Target, FAD synthase from Pseudonocardiaceae: MPNGLREARPVLRAGTGSAATVVDVSRVLPRPRIVAIGTFDGVHRGHRLVVEGCDTVLTFHPHPRAVLAPGERSSVLTDRTRQLRRLASLGVSEVVVVPFDAAWARVPAAEFVDRVLVDRLSAEHVCVGANFRFGAQGAGSPQTLAADGRFGTSVVPLLVDAGEPVSSSRIRVLIDSGDVEQAAGLLGAPHIQPATRDGDGRLHFAPELAVPRSGDFEVLIDGTPGRWRPAQPPGAGAAGPGAETVEVTFLRPVGASW

Starting binder, a 118-residue nanobody (VHH): EVQLVESGGGLVQPGGSLTLSCAASGSISNIIRMAWYRQAPGKKRELVAGISSRGRISYADSVKGRFTISRDNAKNSVYLQMNSLRAEDTAVYYCAVTVFRGTVRRHWGQGTLVTVSS

Structure prediction before any mutation:
């Protein structure tokens, strides 16, 4: 089966009345675009500097790390709906998705530029973070883009917090260890994940979602205060029929104080 | 600081012509795009025409064939020649410059009113 995404309908609005159109790269009609390129998992504070001012985001699904390094933990900071809301709140009107798989991983950097940026998107300008890599074996870099004469390129320096780059990897570590407050600080937004709630009131998170691995937490469940701690992994699979989807906001560890 | 000075708006008959101009000054190195937007009462501000730093031009479908954008790089100025004006072209027209200064930033002029009325 192809890994391509079917053309999706506009996602739920982020409460501002705005929405972004989501479209598969194979179905995009050429027009001049100012394009931010990246995975943007979490849409953290550093990502916002890359995306701000762009009308289009070019992203990849599933996350390239999950495809290229399947043996490594590859937790997801934002579900697709929340990612799209956060991007829309930054003024992005269009999200173009590359259905990432092994075949796309083998596309040379120059071919990616020709086929995607020039032919499909008709990019006028591209914005990337300083650490962005693309194309087979990661051979494409911000300098590769800047050297191409067919579009302009802006390279955004990494955002630094307390002497360290703000990154999805750093945020995943914080969430894994239960430091949801610091994670929210780097995200610039609360850490929120979808869950299914079963008849017993237990919350089930899809295994790819970044959630604390241990500890006890104060949360909001669809806005209602509650508590949560990770279930024992064996037998904590998907909820049965009749389970409902809820949004879980991770506020702080139990007993946290000012 | 970026400053944009617009001129050329006014009252014109249907079928008439106007030229809008906009001069950019201040911290304007690394220009990505210079553009004209418009906003009619009760509507969202929309792109009318843009010209990138590399000379790439785009037009809204509603103005193609009637409007021409051009620029003078030495003066950091952008112009909009508007021909065959229609009542639906009535709007406040805004000059915008998009620059990169740590991030992509868009700067707006104060706007100039174009009224197309008999």
């Amino acid at each position: 089966m192809p890994n391509g995404l079917r053309e999706a309908r506009p996602v739920l609005r982020a409460g501002t009345g705005s929405a972004a159109t989501v479209v598969d790269v194979s179905r995009v009609l050429p027009r001049p675009r100012i394009v931010a390129i990246g995975t943007f998992d979490g849409v953290h504070r550093g990502h916002r500097l890359v995306v701000e001012g762009c009308d289009t985001v070019l992203t990849f699904h599933p996350h390239p790390r999950a495809v290229l390094a399947p043996g490594e933990r590859s937790s997801v900071l934002t579900d697709r709906t929340r990612q799209l809301r956060r991007l829309a709140s930054l003024g992005v009107s269009e999200v173009v998705v590359v259905p990432f798989d092994a075949a796309w991983a083998r596309v040379p950097a120059a071919e990616f530029v020709d086929r995607v940026l020039v032919d499909r998107l008709s990019a006028e300008h591209v914005c990337v973070g300083a650490n962005f890599r693309f194309g087979a074996q990661g051979a494409g870099s911000p300098q590769t883009l800047a050297a191409d004469g067919r579009f302009g390129t802006s390279v955004v320096p990494l955002l630094v917090d307390a002497g360290e780059p703000v990154s999805s990897s750093r945020i995943r570590v914080l969430i894994d260890s239960g430091d949801v407050e610091q994670a929210a600080g780097l995200l610039g937004a609360p850490h929120i994940q979808p869950a299914t709630r079963d008849g017993d009131g237990r919350l089930h998170f899809a295994p790819e979602l970044a959630v604390p691995r241990s500890g006890d937490f104060e949360v909001l469940i669809d806005g209602t205060p509650g508590r949560w701690r990770p279930a024992q992994p064996p037998g904590a699979g998907a909820a049965g029929p009749g389970a409902e989807t809820v949004e879980v906001t991770f506020l702080r560890p139990v007993g946290a104080s000012w | 600081e970026v400053q944009l000075v617009e001129s050329g708006g006014g009252l014109v008959q249907p079928g008439g012509s106007l030229t809008l101009s906009c001069a950019a000054s201040g911290s304007i190195s690394n220009i990505i795009r210079m553009a004209w937007y418009r906003q009619a009462p009760g509507k969202k501000r929309e792109l009318v025409a843009g010209i990138s730093s590399r000379g790439r031009i785009s037009y809204a479908d509603s103005v193609k064939g009637r409007f021409t954008i051009s620029r003078d790089n030495a003066k950091n100025s952008v112009y909009l020649q508007m021909n065959s004006l229609r009542a639906e072209d009535t709007a406040v027209y805004y000059c915008a410059v998009t620059v990169f200064r740590g991030t992509v930033r868009r700067h707006w002029g104060q706007g100039t009113l174009v009224t197309v009325s008999s």

The site spans target strand residues P32, I34, H125, C127 and S154, helix residue L49 and adjacent loops, one carrying the acidic E124. The binder's CDR1 lies over target I34, CDR2 faces target S122 to E124, and CDR3 reaches target L49, G53, C127 and S154. Numbering is sequential along each chain and follows no antibody scheme. All structures and binding outcomes here are computed, and none has been measured.

## Trial 1: I32Y

I32Y is predicted to weaken affinity greatly. In the starting design, CDR1 residue I32 rests against target I34 and H125, whereas the tyrosine variant cannot be placed reliably. This spot may suit a compact aliphatic side chain better than a bulky ring with a polar tip.

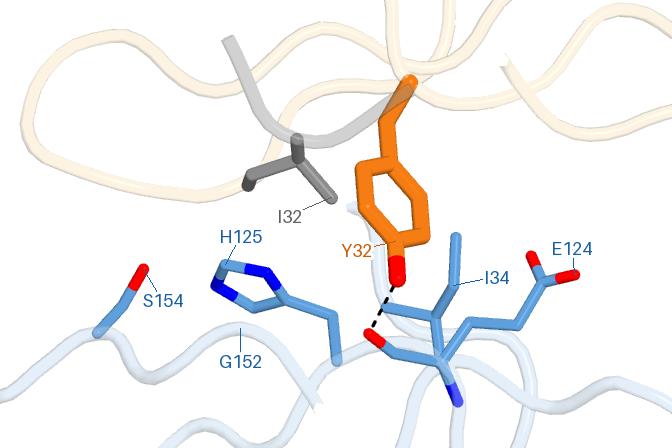
Binder I32Y near target I34 and H125, with the old side chain gray, the new one orange and target residues blue. Only one of the repeated predictions is pictured each time, with dashes for its possible hydrogen bonds; the text goes by what most predictions agree on, which may be fewer bonds.

## Trial 2: R33A

With R33A, affinity is expected to decrease. Binder R33, in CDR1, lies against target I34 and forms a salt bridge with E124. Alanine has neither the reach nor the charge, which may explain why its binding mode is uncertain. The starting design remains the current lead.

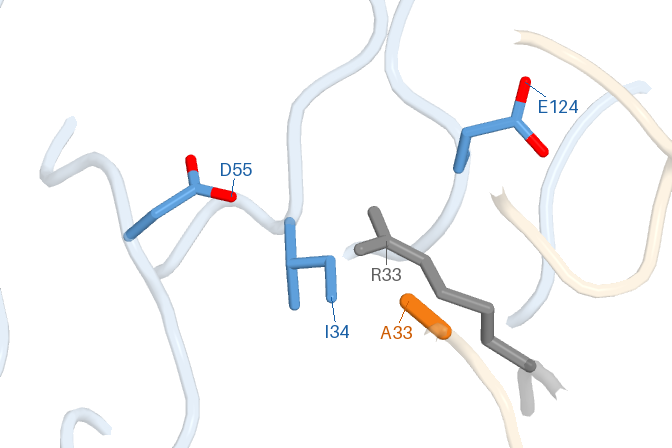
Binder R33A with target I34, D55 and E124.

## Trial 3: T103R

T103R gives a tighter predicted binder than the current lead and is carried forward. In CDR3, a hydrogen bond from threonine to the backbone of target L49 gives way to arginine packing against that residue, and the binder shifts. The longer, positive side chain plausibly suits a surface where target L49 neighbors the acidic E52.

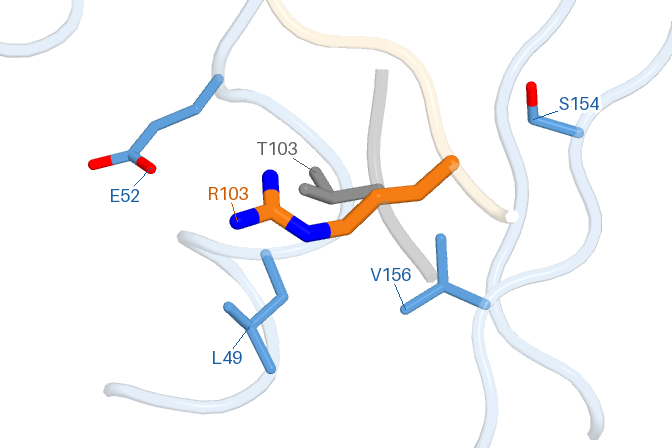
Binder T103R with target L49, E52, S154 and V156.

## Trial 4: T98L/R105V

For T98L/R105V, the computed verdict is strongly destabilizing for binding. In CDR3, T98 touches target I34, while R105 has no persistent partner. The double mutant has no dependable placement. Leucine may crowd target I34, or valine may alter the loop, but the two effects cannot be separated.

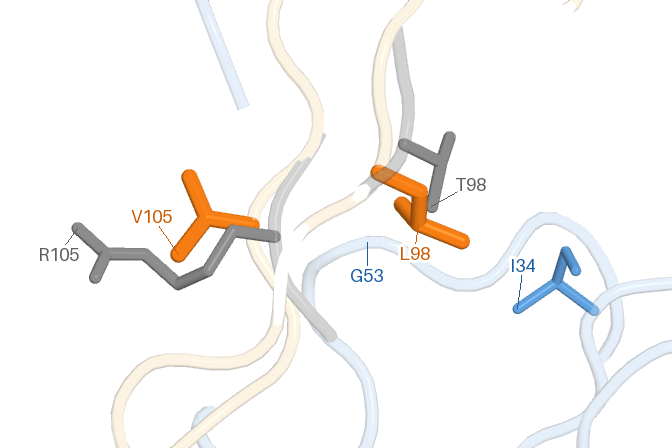
Binder T98L/R105V with target I34 and G53.

## Trial 5: S52T/I57T

The S52T/I57T mutant looks like an improvement in the prediction, and both CDR2 mutations join the current lead. Binder position 52 still packs against target E124, although serine's hydrogen bond is absent with threonine in this model. Binder position 57 only grazes target P32, before and after. These contacts do not explain the gain, and neither mutation can be credited alone.

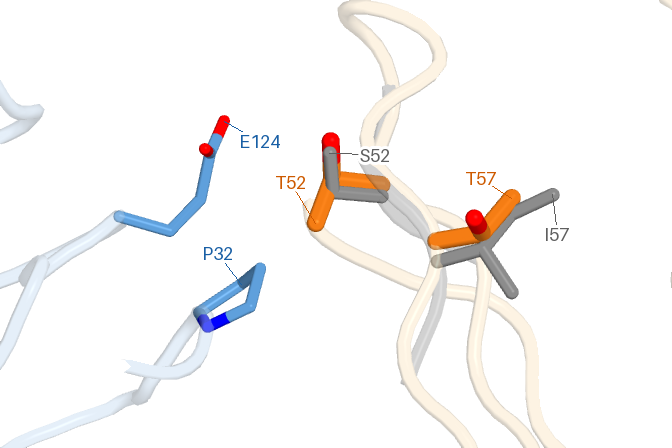
Binder S52T/I57T with target P32 and E124.

## Trial 6: F100M

With F100M, predicted binding goes up, and the mutation is retained. Both side chains at this CDR3 position lie against target S154. Flexible methionine may fit that small strand residue more easily than a rigid ring does, although the contact partner is unchanged.

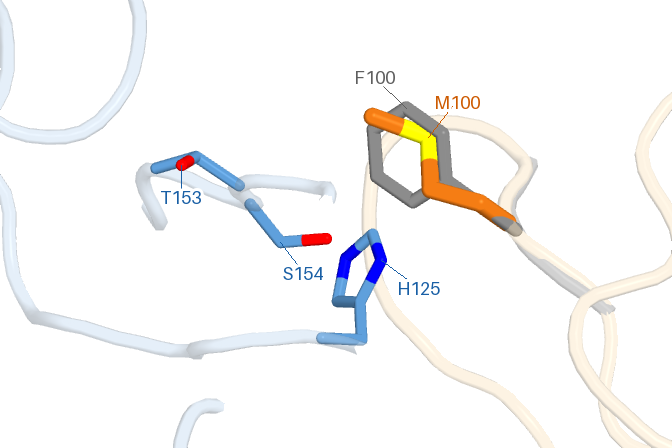
Binder F100M with target H125, T153 and S154.

## Trial 7: R33S

R33S sharply weakens modelled affinity. In the current lead, binder R33 still covers target I34, but its salt bridge is now with target D55. The serine variant finds no well-defined position. Together with R33A, this suggests that a short side chain, polar or not, cannot replace arginine's combination of packing and charge.

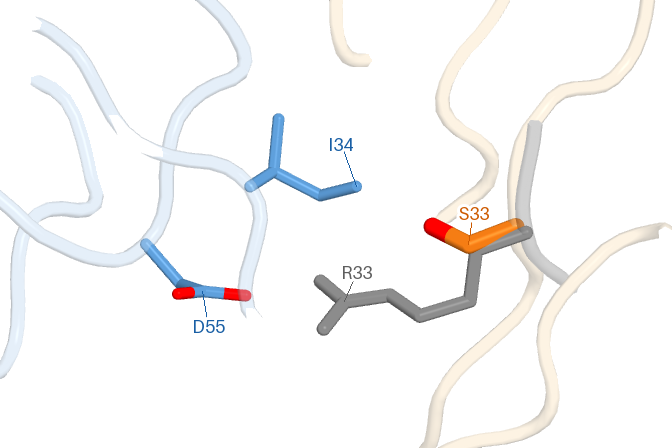
Binder R33S with target I34 and D55.

## Trial 8: T52N

With T52N, affinity is expected to fall steeply. Binder T52 both packs against and hydrogen-bonds to target E124 in the current lead, and asparagine keeps only the packing. The binder moves, and its R54 loses both its packing and salt bridge with target E124 and its hydrogen bond to the R150 backbone. A small hydroxyl side chain, serine or threonine, may help keep CDR2 aligned.

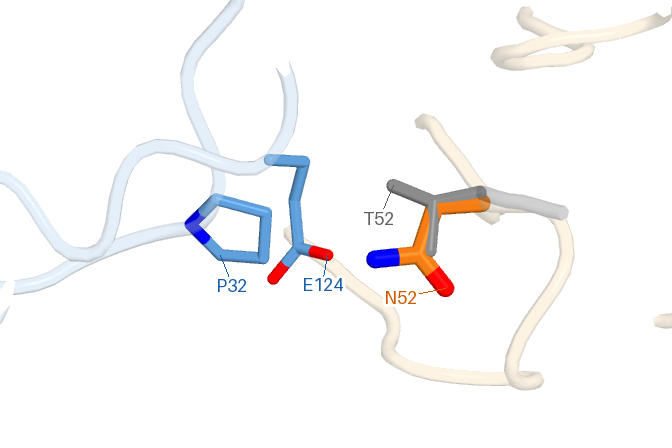
Binder T52N with target P32 and E124.

## Trial 9: R106L

R106L yields a binder predicted to be about as tight as the current lead, and it is not adopted. CDR3 residue R106 hydrogen-bonds to the backbone of target G91, whereas leucine merely brushes target G53. Binder R33 also comes close to the like-charged target R31. Neither change looks favorable, so the contacts leave the even outcome unexplained.

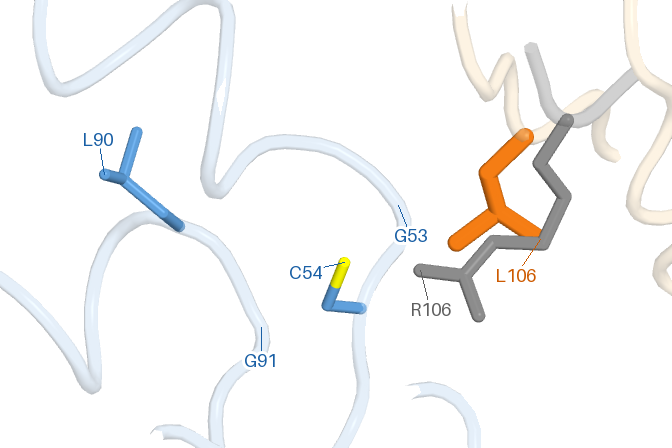
Binder R106L with target G53, C54, L90 and G91.

## Trial 10: I32H/R33Y

The prediction classes I32H/R33Y as highly destabilizing for binding. The original CDR1 pair covers target I34 and H125 and forms the salt bridge to D55, while the variant has no reliable bound arrangement. Ring bulk and the lost charge could both contribute, consistent with the earlier substitutions at each position.

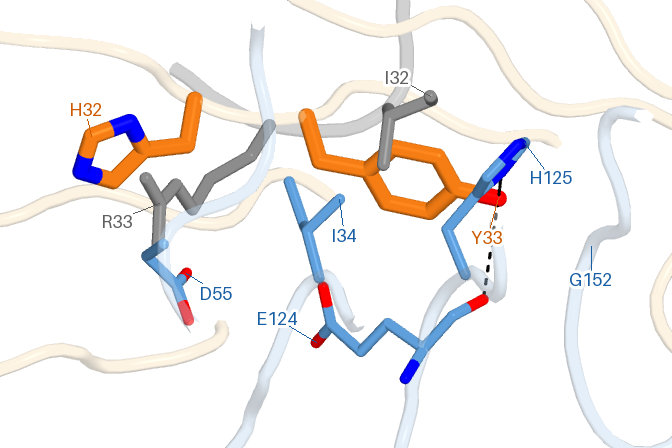
Binder I32H/R33Y with target I34, D55, E124 and H125.

## Trial 11: R54N

The R54N mutant looks like a large step backward in predicted binding. CDR2 residue R54 lies against target E124 and F151, pairs with the E124 charge and hydrogen-bonds to the R150 backbone. Asparagine scarcely reaches target E124. As the binder shifts, its R56 loses a hydrogen bond to the target S122 backbone and its R103 leaves target L49, suggesting that R54 steadies the wider interface.

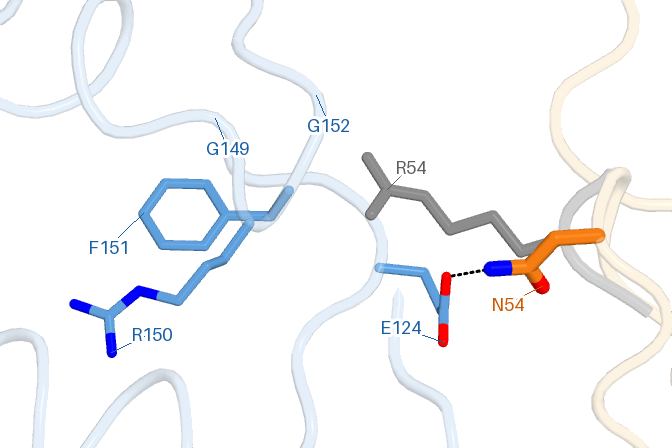
Binder R54N with target E124, R150 and F151.

## Trial 12: S58M/R103K

With S58M/R103K, computed binding goes down. Binder M58 packs against target P32, which serine only skimmed. Binder K103 keeps the salt bridge that arginine makes with target E52 in the current lead, but loses the packing against L49, and the binder repositions. That loss may outweigh the new contact, although neither mutation is tested alone.

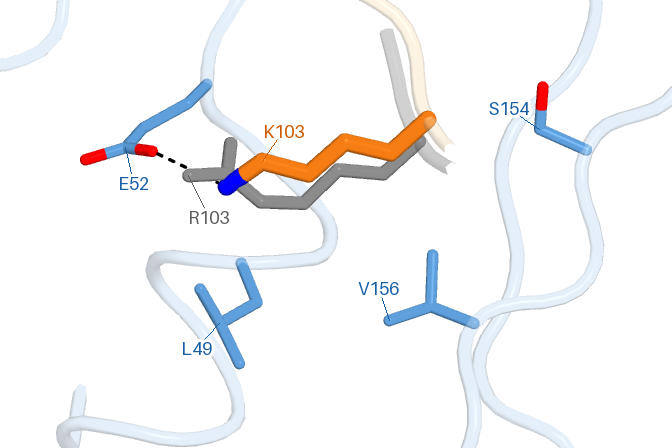
Binder R103K with target L49, E52, S154 and V156.

## Trial 13: R54K

R54K is predicted to weaken affinity severely. Lysine retains the charge but holds none of arginine's contacts with target E124, R150 and F151. In the shifted complex, binder S58 settles against target P32, while binder R56 loses its bond to the target S122 backbone. With asparagine also faring poorly, the position appears to need arginine's reach and flat, hydrogen-bonding guanidinium group.

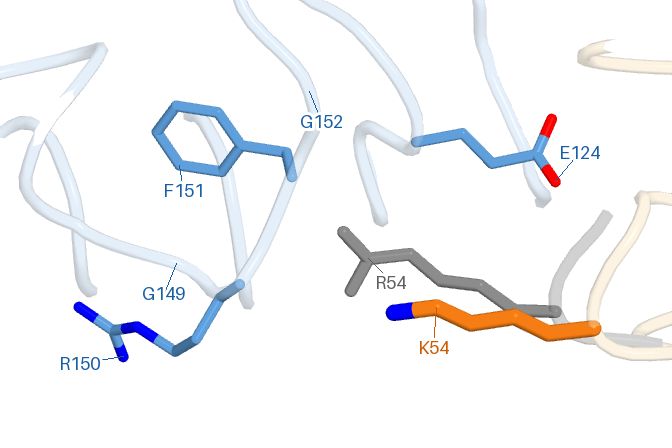
Binder R54K with target E124, R150 and F151.

## Trial 14: R56F

With R56F, a large decrease in affinity is expected. CDR2 residue R56 rests on target P32, hydrogen-bonds to the S122 and A123 backbone and forms a salt bridge with E124. The variant cannot be positioned with confidence, probably because phenylalanine offers nonpolar surface but none of those polar interactions.

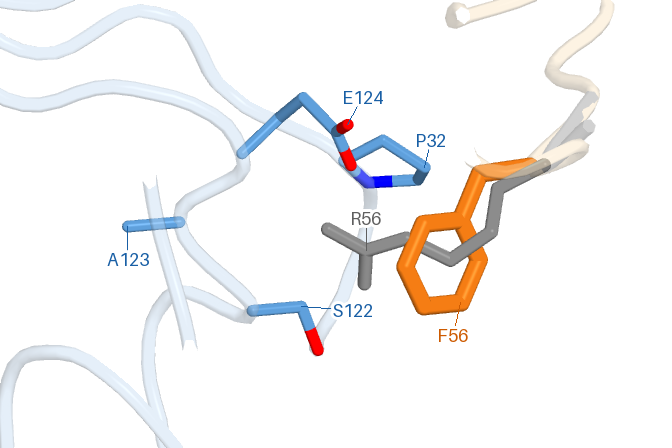
Binder R56F laid onto the earlier design's pose, with target P32, S122, A123 and E124.

## Trial 15: V104S

V104S produces a far looser predicted binder than the current lead. CDR3 residue V104 nestles against target G53, H125 and C127, and with serine the placement becomes uncertain. A smaller, polar side chain probably fills this patch poorly and costs more to remove from water.

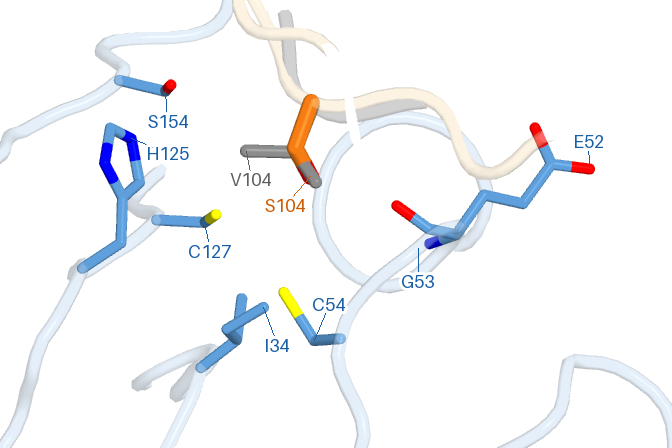
Binder V104S laid onto the earlier design's pose, with target G53, H125 and C127.

## Trial 16: R106S

For R106S, the modelled verdict is destabilizing for binding, and the current lead stands. Arginine's hydrogen bond to the target G91 backbone is exchanged for one from serine to the target G53 backbone. Because leucine is tolerated here without either bond, side-chain size may matter more than hydrogen bonding.

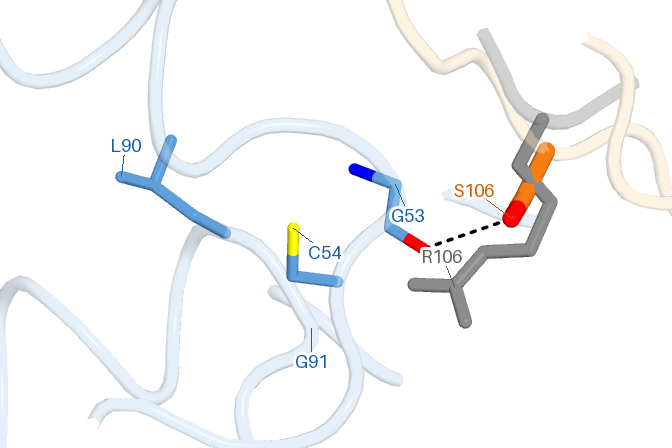
Binder R106S with target G53, C54, L90 and G91.

## Final design and target preferences

The best design overall is S52T/I57T/F100M/T103R. It is predicted to bind far better than the starting nanobody, and its interface is modelled with confidence.

Final sequence: EVQLVESGGGLVQPGGSLTLSCAASGSISNIIRMAWYRQAPGKKRELVAGITSRGRTSYADSVKGRFTISRDNAKNSVYLQMNSLRAEDTAVYYCAVTVMRGRVRRHWGQGTLVTVSS

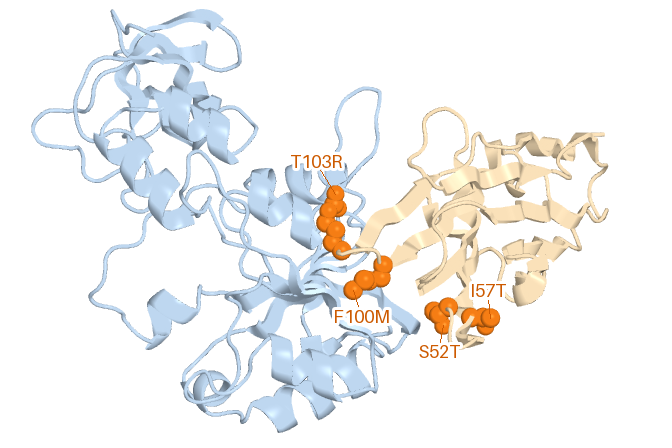
The whole final complex, with the target pale blue, the binder pale orange and side chains that differ from the start as orange spheres.

The predictions favor a polar CDR2 network around target E124. Arginines at binder positions 54 and 56 combine salt bridges, backbone hydrogen bonds and packing, supported by a small hydroxyl residue at 52. Threonines at 52 and 57 are favored as a pair. Arginine is also preferred at binder positions 33 and 103, where it spans a nonpolar and an acidic target residue: I34 and D55 for the former, L49 and E52 for the latter.

Over the target's strands, the models favor compact hydrophobic side chains, with binder I32 against target I34 and H125, and binder V104 against target H125 and C127. Methionine is preferred to phenylalanine at binder position 100, and position 106 accepts arginine or leucine. In the binder, the predictions argue against rings at 32 or 56, short side chains at 33, asparagine at 52 or 54, serine at 104 or 106, and the pairs T98L/R105V and S58M/R103K. Even lysine is disfavored at 54, where preserving the charge does not preserve predicted binding.